# Fitting a minibinder to a TonB C-terminal domain

The chemical problem at this site is its mixed character. Exposed β-strand backbone needs hydrogen-bond partners, scattered leucine, valine and isoleucine side chains offer small greasy patches, and several arginines put positive charge around them. A binder has to deal with all of these on one surface.

The target is a TonB C-terminal domain-containing protein from a candidate division NC10 bacterium, and the sequence may cover just one domain. All structures and binding outcomes here are computed, not measured.

Target sequence: MGRAVFMCCCVLLAVAPQAARAQSYQQNSDGLVSVTAKKVVDPQGVAFDVCAQLMRQERVGALQVRLNLWKASGGLVRQLSSVLHPEIAIPVCQRIQVPPETGYFGRWEVARFHFLREHAPHRAGRLANAG

Starting 94-residue minibinder: GYISIKELRKKAKELGISKRIARDVILASKEDAEEGIKDPFEIHFQLEDGTKLKVIKDFQEPDKVKLTFILIDKNGKQTEETYYVDLSEEDEEE

Predicted starting complex, target first:
Amino acid sequence: MGRAVFMCCCVLLAVAPQAARAQSYQQNSDGLVSVTAKKVVDPQGVAFDVCAQLMRQERVGALQVRLNLWKASGGLVRQLSSVLHPEIAIPVCQRIQVPPETGYFGRWEVARFHFLREHAPHRAGRLANAG
Amino acid sequence: GYISIKELRKKAKELGISKRIARDVILASKEDAEEGIKDPFEIHFQLEDGTKLKVIKDFQEPDKVKLTFILIDKNGKQTEETYYVDLSEEDEEE
């Protein structure tokens, strides 16, 4: 008789050995916004779930989040960006697909995130405060 | 040739892209130009009607960018438009 129980093995645990790189959590220097990014693999390919949340009530505009994807050997493979409008109540999220022609990448990171200059004030202090 | 930011806003409106999203595209492009960062990869936006917008930026010169707009509706239908934009011509309220 076959041992179908073998199908219960946790083969799905082969998520990259960089468990810390399966997710990323960051805040900007003044703690105004937090960003989470998570690599997702499904039958259609590789995507990233990028989320942002305001940590205190503030009038803000668009947030650009930039991801870098690298070969295991260290060369830059691709840059991706997501533009979000974060809120305080819950994270605002966007799934971005990695273009299939990207090929293999060995690691990734949230390289930077910042509010677009649209909220750089004609009042001279806003961008410095947000940064 | 290259179109102005004002003309780009008109083109985006014709594609159904809101004023807010068009402004975000322009601002992101201006910031990349000022930082000297070339971002030939995609920027992703979610429109209010569920349409996805992907913008591919490919700087030809420091203030001249090729923008490829890819609109993907909820049914997966894609529309692609390409514009060459001169970012050096500022709006009145830079």

In the starting model, the binder's first strand pairs with the target's backbone at Ser81 and Val83. Its second helix lies across the target's His85, His114 and Leu116. Every edit below is in the binder, and each design is made from, and compared with, the best design so far.

## Design 1

Lys57 to Glu and Glu94 to Ser together improve the modelled interface greatly, and both are carried forward. Lys57, on the second strand, only grazes target Gln64, and neither new residue makes a lasting contact. Elsewhere, binder Phe41 gains contact with target Arg66, and the backbone of binder Phe45 hydrogen-bonds to target Gln94. Removing a lysine near an arginine-rich surface may help, but the contacts at the edited positions do not explain the gain.

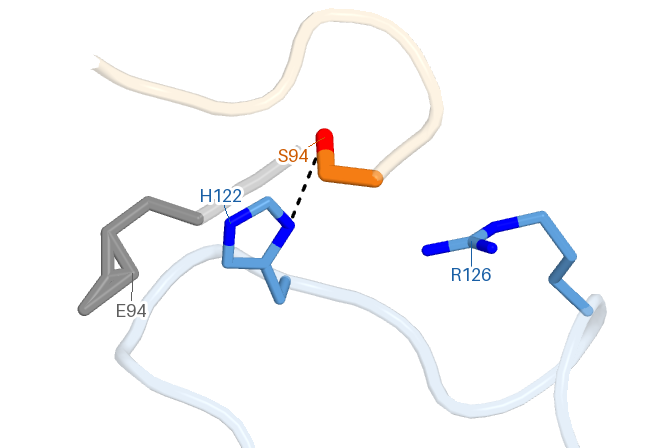
Glu94 to Ser near target His122 and Arg126, with the old binder laid onto the new pose, the old side chain gray, the new one orange and target residues blue. Throughout, dashed lines are the polar contacts of just the one model drawn; only those that persist from model to model count as bonds in the text.

## Design 2

Arg20 to His, Arg23 to Phe and Ala28 to Thr, all in the second helix, give a far poorer predicted binder. Before the edits, Arg20 rests against target His85, Arg23 forms a salt bridge with target Glu118, and Ala28 sits against target Leu116. The variant cannot be placed reliably on the target, so there are no new contacts to interpret and no single edit to blame.

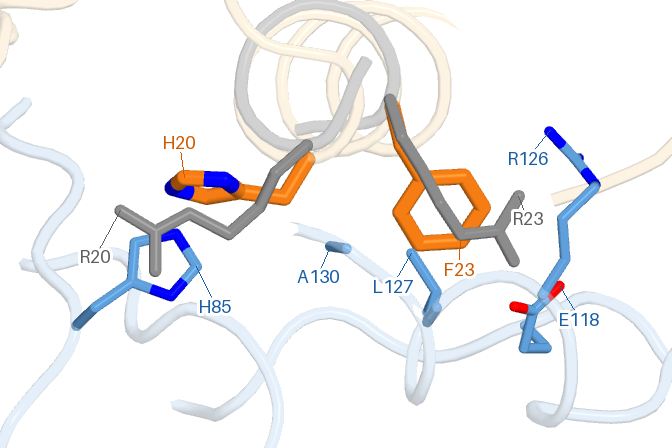
Arg20 to His and Arg23 to Phe near target His85 and Glu118, with the variant laid onto the earlier design's pose.

## Design 3

With Glu31 to Tyr, Glu42 to Asp and Ser94 to Glu, the binder is predicted to bind more tightly, and this becomes the best design so far. Glu31 hydrogen-bonds to target His114 and the backbone of Arg117. Tyr31 instead lies against His114 and Leu116 and hydrogen-bonds to the backbone of Phe115, plausibly a good use of a ring with a polar tip.

Asp42 keeps the contact with target Leu80 and the pairing with Ser81, adding a backbone hydrogen bond to that serine. The restored Glu94 makes no lasting contact. Credit cannot be divided among these edits.

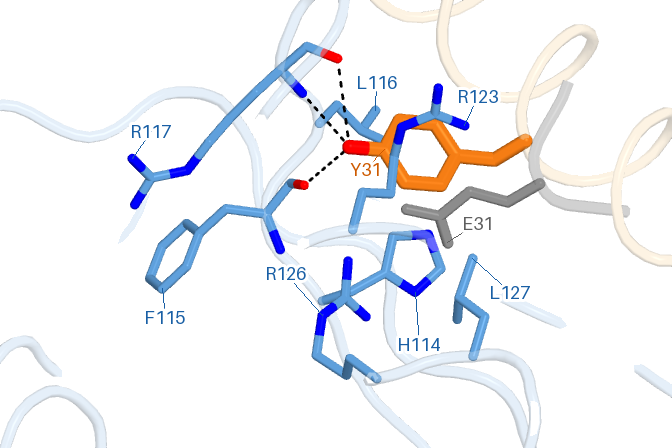
Glu31 to Tyr beside target His114, Phe115, Leu116 and Arg117.

## Design 4

Glu35 to Trp and Ile43 to Glu are predicted to destabilize the complex. Glu35, on the helix, forms salt bridges with target Arg66 and Arg112, whereas tryptophan just leans on Arg112 and His114. On the strand, Ile43 lightly brushes target Gln64, Ser81 and Val83, and Glu43 settles against Ser81. Lost charge pairing is a likely cost, though a carboxylate near the paired strands could also hurt.

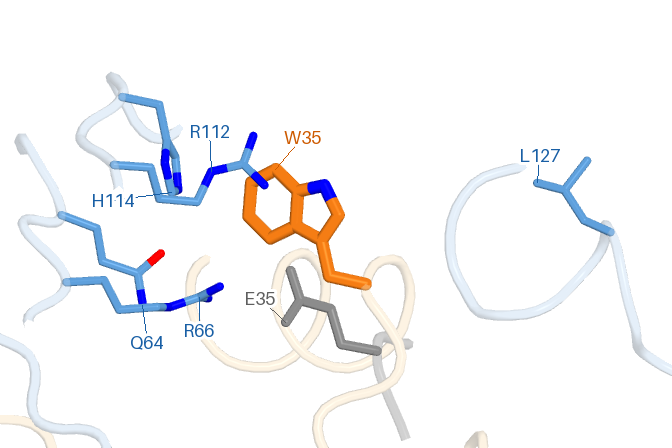
Glu35 to Trp among target Arg66, Arg112 and His114.

## Design 5

Asp42 to Arg, on its own, makes the modelled interface deteriorate sharply. The arginine keeps the backbone pairing with target Ser81, reaches Pro99 and even forms a salt bridge with Glu101. It gives up the Leu80 contact and the extra hydrogen bond to Ser81. Target Arg78 is nearby, which may explain why Glu and Asp both work here and a positive charge does not.

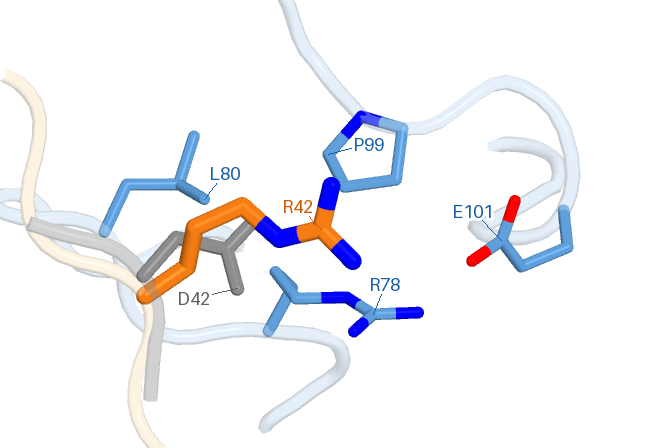
Asp42 to Arg with target Arg78, Leu80, Pro99 and Glu101.

## Design 6

Gln46 to Ala with Lys52 to Arg yields a poorer predicted binder. Gln46, on the first strand, only skims target Gln94, while alanine sits against it and adds a backbone hydrogen bond. Arg52, on the second strand, just reaches target Gln97, where the lysine had no regular partner. These contacts do not account for the loss.

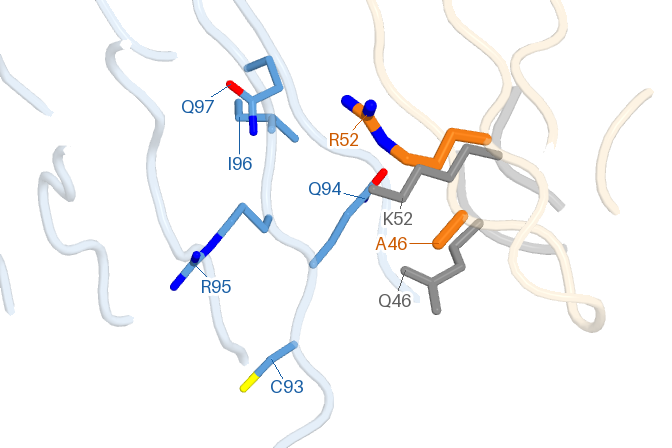
Gln46 to Ala and Lys52 to Arg near target Gln94 and Gln97.

## Design 7

Asp32 to Glu, Glu35 to Asn and Phe45 to Thr are predicted to destabilize the complex severely. The longer Glu32 turns a faint contact with target Gln64 into a hydrogen bond, but neutral Asn35 loses the salt bridges to Arg66 and Arg112. Thr45 hydrogen-bonds to the backbone of target Val83, where the phenyl ring had covered that residue. New hydrogen bonds seem a poor trade for charge pairing and nonpolar contact.

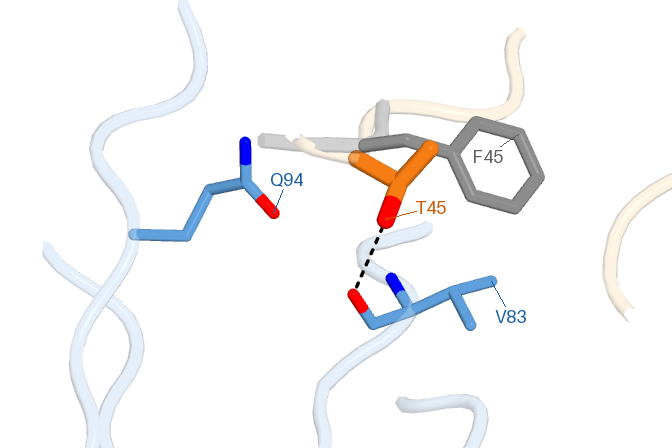
Phe45 to Thr beside target Val83 and Gln94.

## Design 8

Leu27 to Lys and Phe41 to Ala leave predicted binding about the same, and are not kept. On the helix, lysine retains leucine's contacts with target Leu116 and Arg117 but loses Glu118. Phe41 spreads over target Arg66, Gln79, Leu80 and Ser81, whereas alanine reaches only Gln79. Binder Asp42 gains backbone pairing with Gln79. The ring at 41 may be dispensable, although opposing effects could be cancelling.

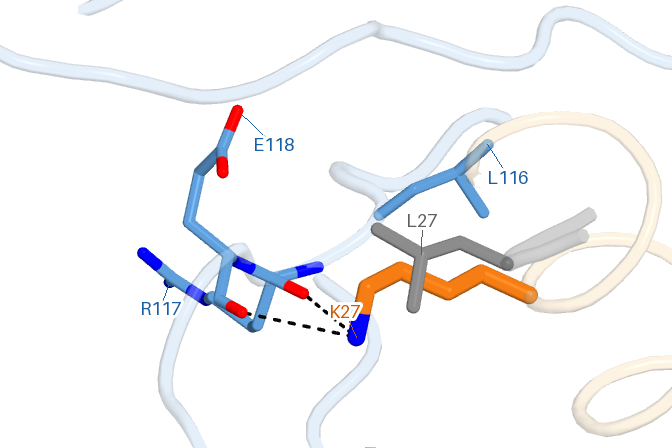
Leu27 to Lys against target Leu116, Arg117 and Glu118.

## Design 9

After Asp32 to Glu and Ile43 to Leu, the binder is predicted to bind more weakly. Glu32 gains a hydrogen bond to target Gln64 and a salt bridge with Arg66, and Leu43 makes the same glancing contacts as isoleucine. Nearby, binder Phe41 loses target Leu80, and Asp42 loses its extra bond to Ser81. Isoleucine's β-branching may support the strand better, but the edits are not separated.

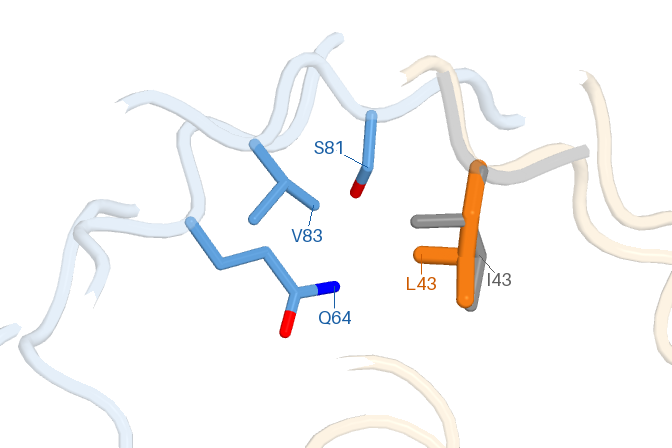
Ile43 to Leu near target Gln64, Ser81 and Val83.

## Design 10

The modelled interface deteriorates with Ala28 to Val and Tyr31 to Ser. Valine keeps alanine's contact with target Leu116 and extends to Gln64. Serine hydrogen-bonds to target His114, but cannot replace the ring's cover of His114 and Leu116 or reach the Phe115 backbone. Either added bulk at 28 or lost surface at 31 could be responsible.

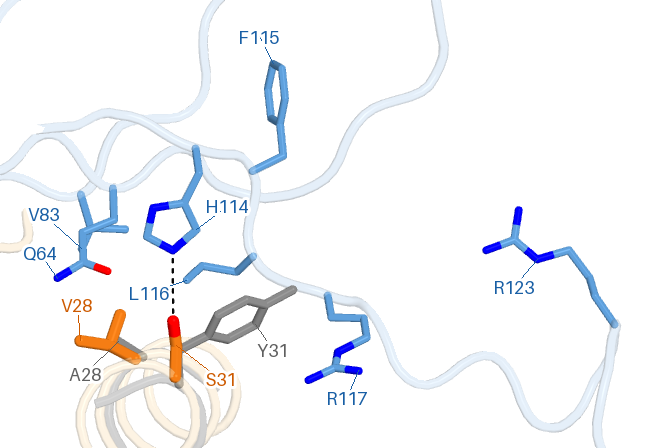
Tyr31 to Ser and Ala28 to Val with target Gln64, His114, Phe115 and Leu116.

## Design 11

Ala28 to Val, Tyr31 to Ile and His44 to Leu make a much poorer predicted binder. Val28 again reaches target Gln64. Ile31 still covers His114 and Leu116, but has no hydroxyl for the Phe115 backbone. Leu44 keeps histidine's contact with target Ile96 and its pairing with Ser81, yet the pairing with Val83 disappears. The binder also shifts on the target, suggesting a disturbance beyond any one side chain.

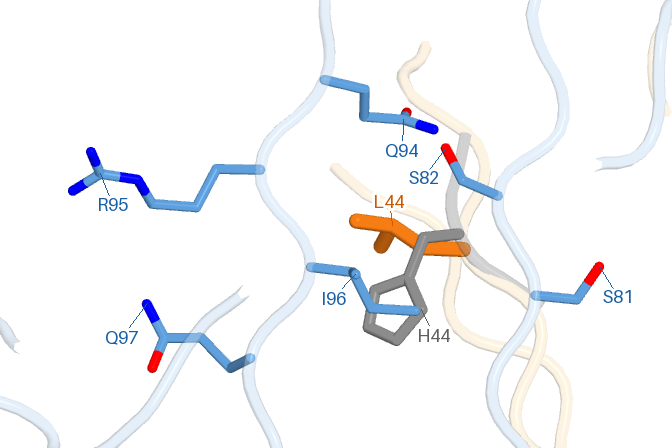
His44 to Leu beside target Ser81, Gln94 and Ile96.

## Design 12

With Leu27 to Phe, Glu34 to Asp and Glu35 to Lys, predicted binding is far weaker. Phe27 touches the same target residues as leucine. The shorter Asp34 loses the salt bridge to target Arg123, and Lys35 replaces attraction to Arg66 and Arg112 with a positive charge next to Arg112. Electrostatics is the likeliest explanation, consistent with the other replacements of Glu35.

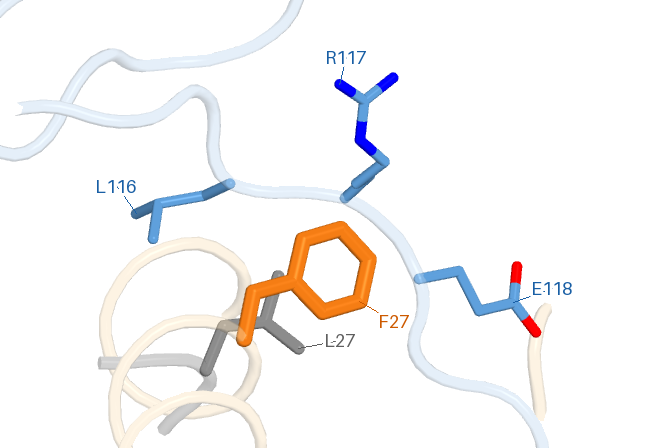
Leu27 to Phe against target Leu116, Arg117 and Glu118.

## Design 13

Ile43 to Tyr and Phe45 to Leu are predicted to destabilize the complex strongly. Tyr43 presses on target Ser81, which isoleucine only brushed. Leu45 still meets target Val83, but the backbone hydrogen bond to Gln94 is gone. Binder Ala28 also loses target Leu116, and Asp42 loses Leu80. A large ring at 43 may be prying the surfaces apart, though the smaller residue at 45 could contribute.

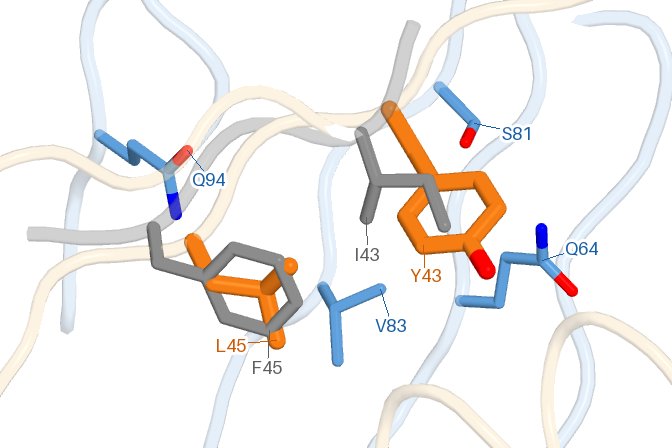
Ile43 to Tyr and Phe45 to Leu with target Gln64, Ser81, Val83 and Gln94.

## Design 14

Ala28 to Ile alone gives a far poorer predicted binder. Isoleucine adds target Gln64 to the existing Leu116 contact, but its neighbours on the helix pay for it. Binder Asp24 loses its hydrogen bond to target His85, and Leu27 loses Leu116 and Glu118. Alanine probably lets the helix sit close, which fits the losses in the designs carrying threonine or valine here.

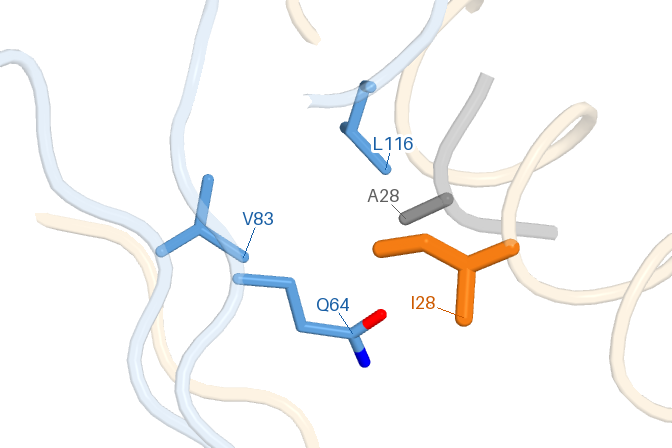
Ala28 to Ile among target Gln64, Val83 and Leu116.

## Design 15

Ile21 to Tyr, Ala28 to Tyr and Phe41 to Tyr make the modelled interface deteriorate drastically. Beforehand, Ile21 grazes target His85, Ala28 meets Leu116 and Phe41 lies over the patch around Gln79. Afterwards, no dependable bound arrangement emerges. Given the isoleucine result, crowding at 28 is a reasonable suspect, and little can be concluded about the other tyrosines.

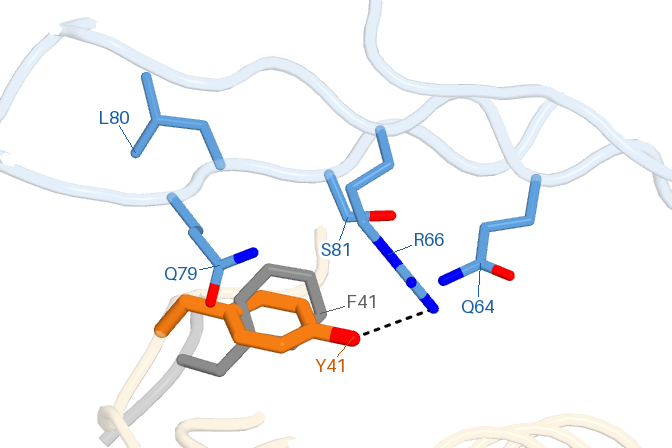
Phe41 to Tyr with target Arg66, Gln79, Leu80 and Ser81.

## Design 16

Asp32 to Tyr plus His44 to Phe leaves the modelled interface about as good as before, and neither is kept. Tyr32 reaches much further than aspartate, hydrogen-bonding to target Gln64 and Ser81 and resting against Arg66. Phe44 preserves the backbone pairing and Ile96 contact, and adds Gln97. However, binder Phe41 loses target Arg66, Leu80 and Ser81, so the gains may simply be offset.

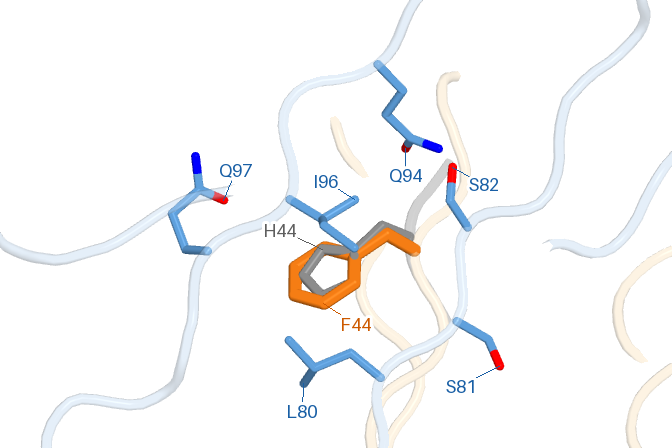
His44 to Phe near target Ser81, Gln94, Ile96 and Gln97.

## Design 17

Phe41 to Ile is predicted to stabilize the complex, and it is carried forward. Isoleucine keeps target Gln79 and Leu80 while giving up Arg66 and Ser81. Binder Ile43 now settles against Ser81, although Asp42 loses its extra bond there. A compact, β-branched side chain may let the strand seat better than the ring does, in keeping with the earlier tolerance of alanine.

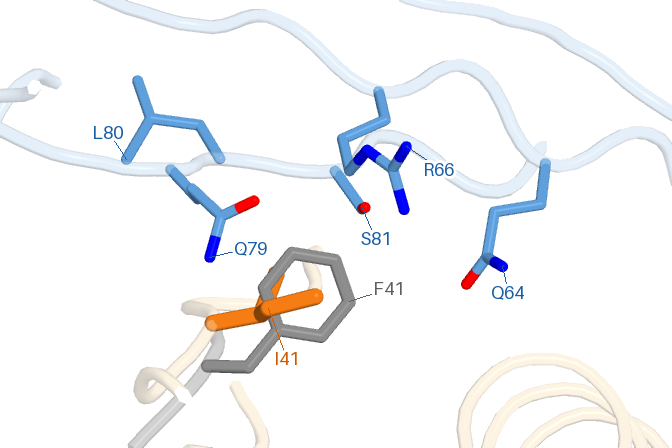
Phe41 to Ile with target Arg66, Gln79, Leu80 and Ser81.

## Design 18

Asp39 to Asn with Ile41 to Phe is predicted to bind more weakly. In the loop before the strand, Asn39 loses aspartate's faint contacts with target Leu76 and Gln79. The restored ring regains Arg66 and Ser81, while binder Ile43 loses its close contact with Ser81. This mirrors the previous design, though the lost negative charge may also matter.

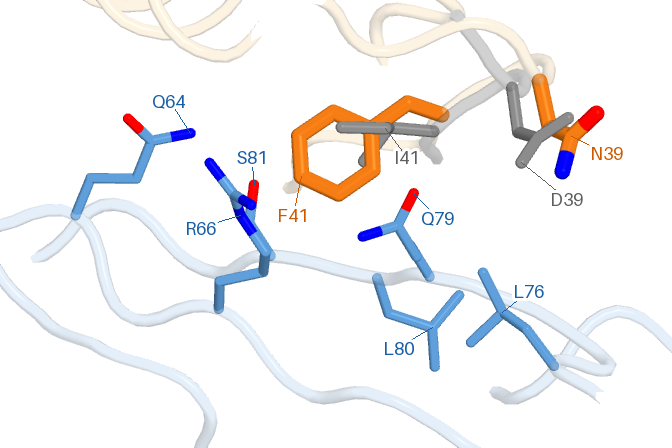
Ile41 to Phe and Asp39 to Asn near target Arg66, Leu76, Gln79 and Leu80.

## What this target wants from a binder

Design 17 is the best overall, a far better predicted binder than the start, with a confidently modelled interface. It carries Glu31 to Tyr, Phe41 to Ile, Glu42 to Asp and Lys57 to Glu.

Final sequence: GYISIKELRKKAKELGISKRIARDVILASKYDAEEGIKDPIDIHFQLEDGTKLKVIEDFQEPDKVKLTFILIDKNGKQTEETYYVDLSEEDEEE

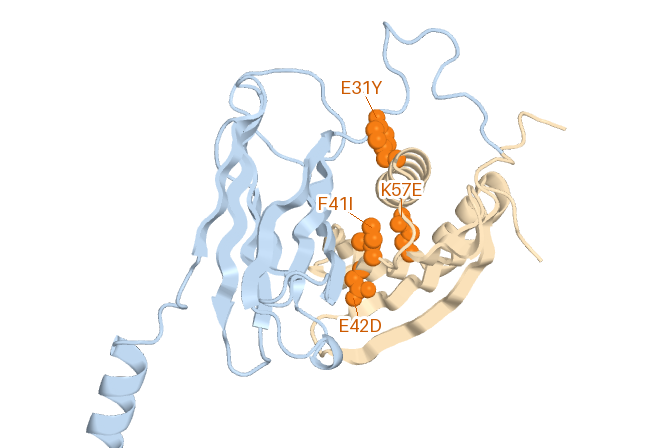
The whole final complex, with the target pale blue, the binder pale orange and side chains that differ from the start as orange spheres.

The predictions favor a binder strand that pairs with the target's Gln79, Ser81 and Val83 backbone. Along it, they favor isoleucine at 41 and 43, an acid at 42 for target Arg78, histidine or perhaps phenylalanine at 44 over Ile96, and phenylalanine at 45 over Val83.

On the helix, they favor a small Ala28 against target Leu116, flanked by Leu27 and by a Tyr31 that combines surface contact with backbone hydrogen bonds. Binder Arg20 and Asp24 meet target His85, and Glu35 pairs with target Arg66 and Arg112.

The clearest things to avoid, each tested alone, are bulk at 28 and a positive charge at 42. Evidence from combined edits also argues against removing the acid at 35 or disturbing the strand pairing. Extra contacts are a poor guide here, since an added salt bridge or larger side chain often comes with weaker predicted binding.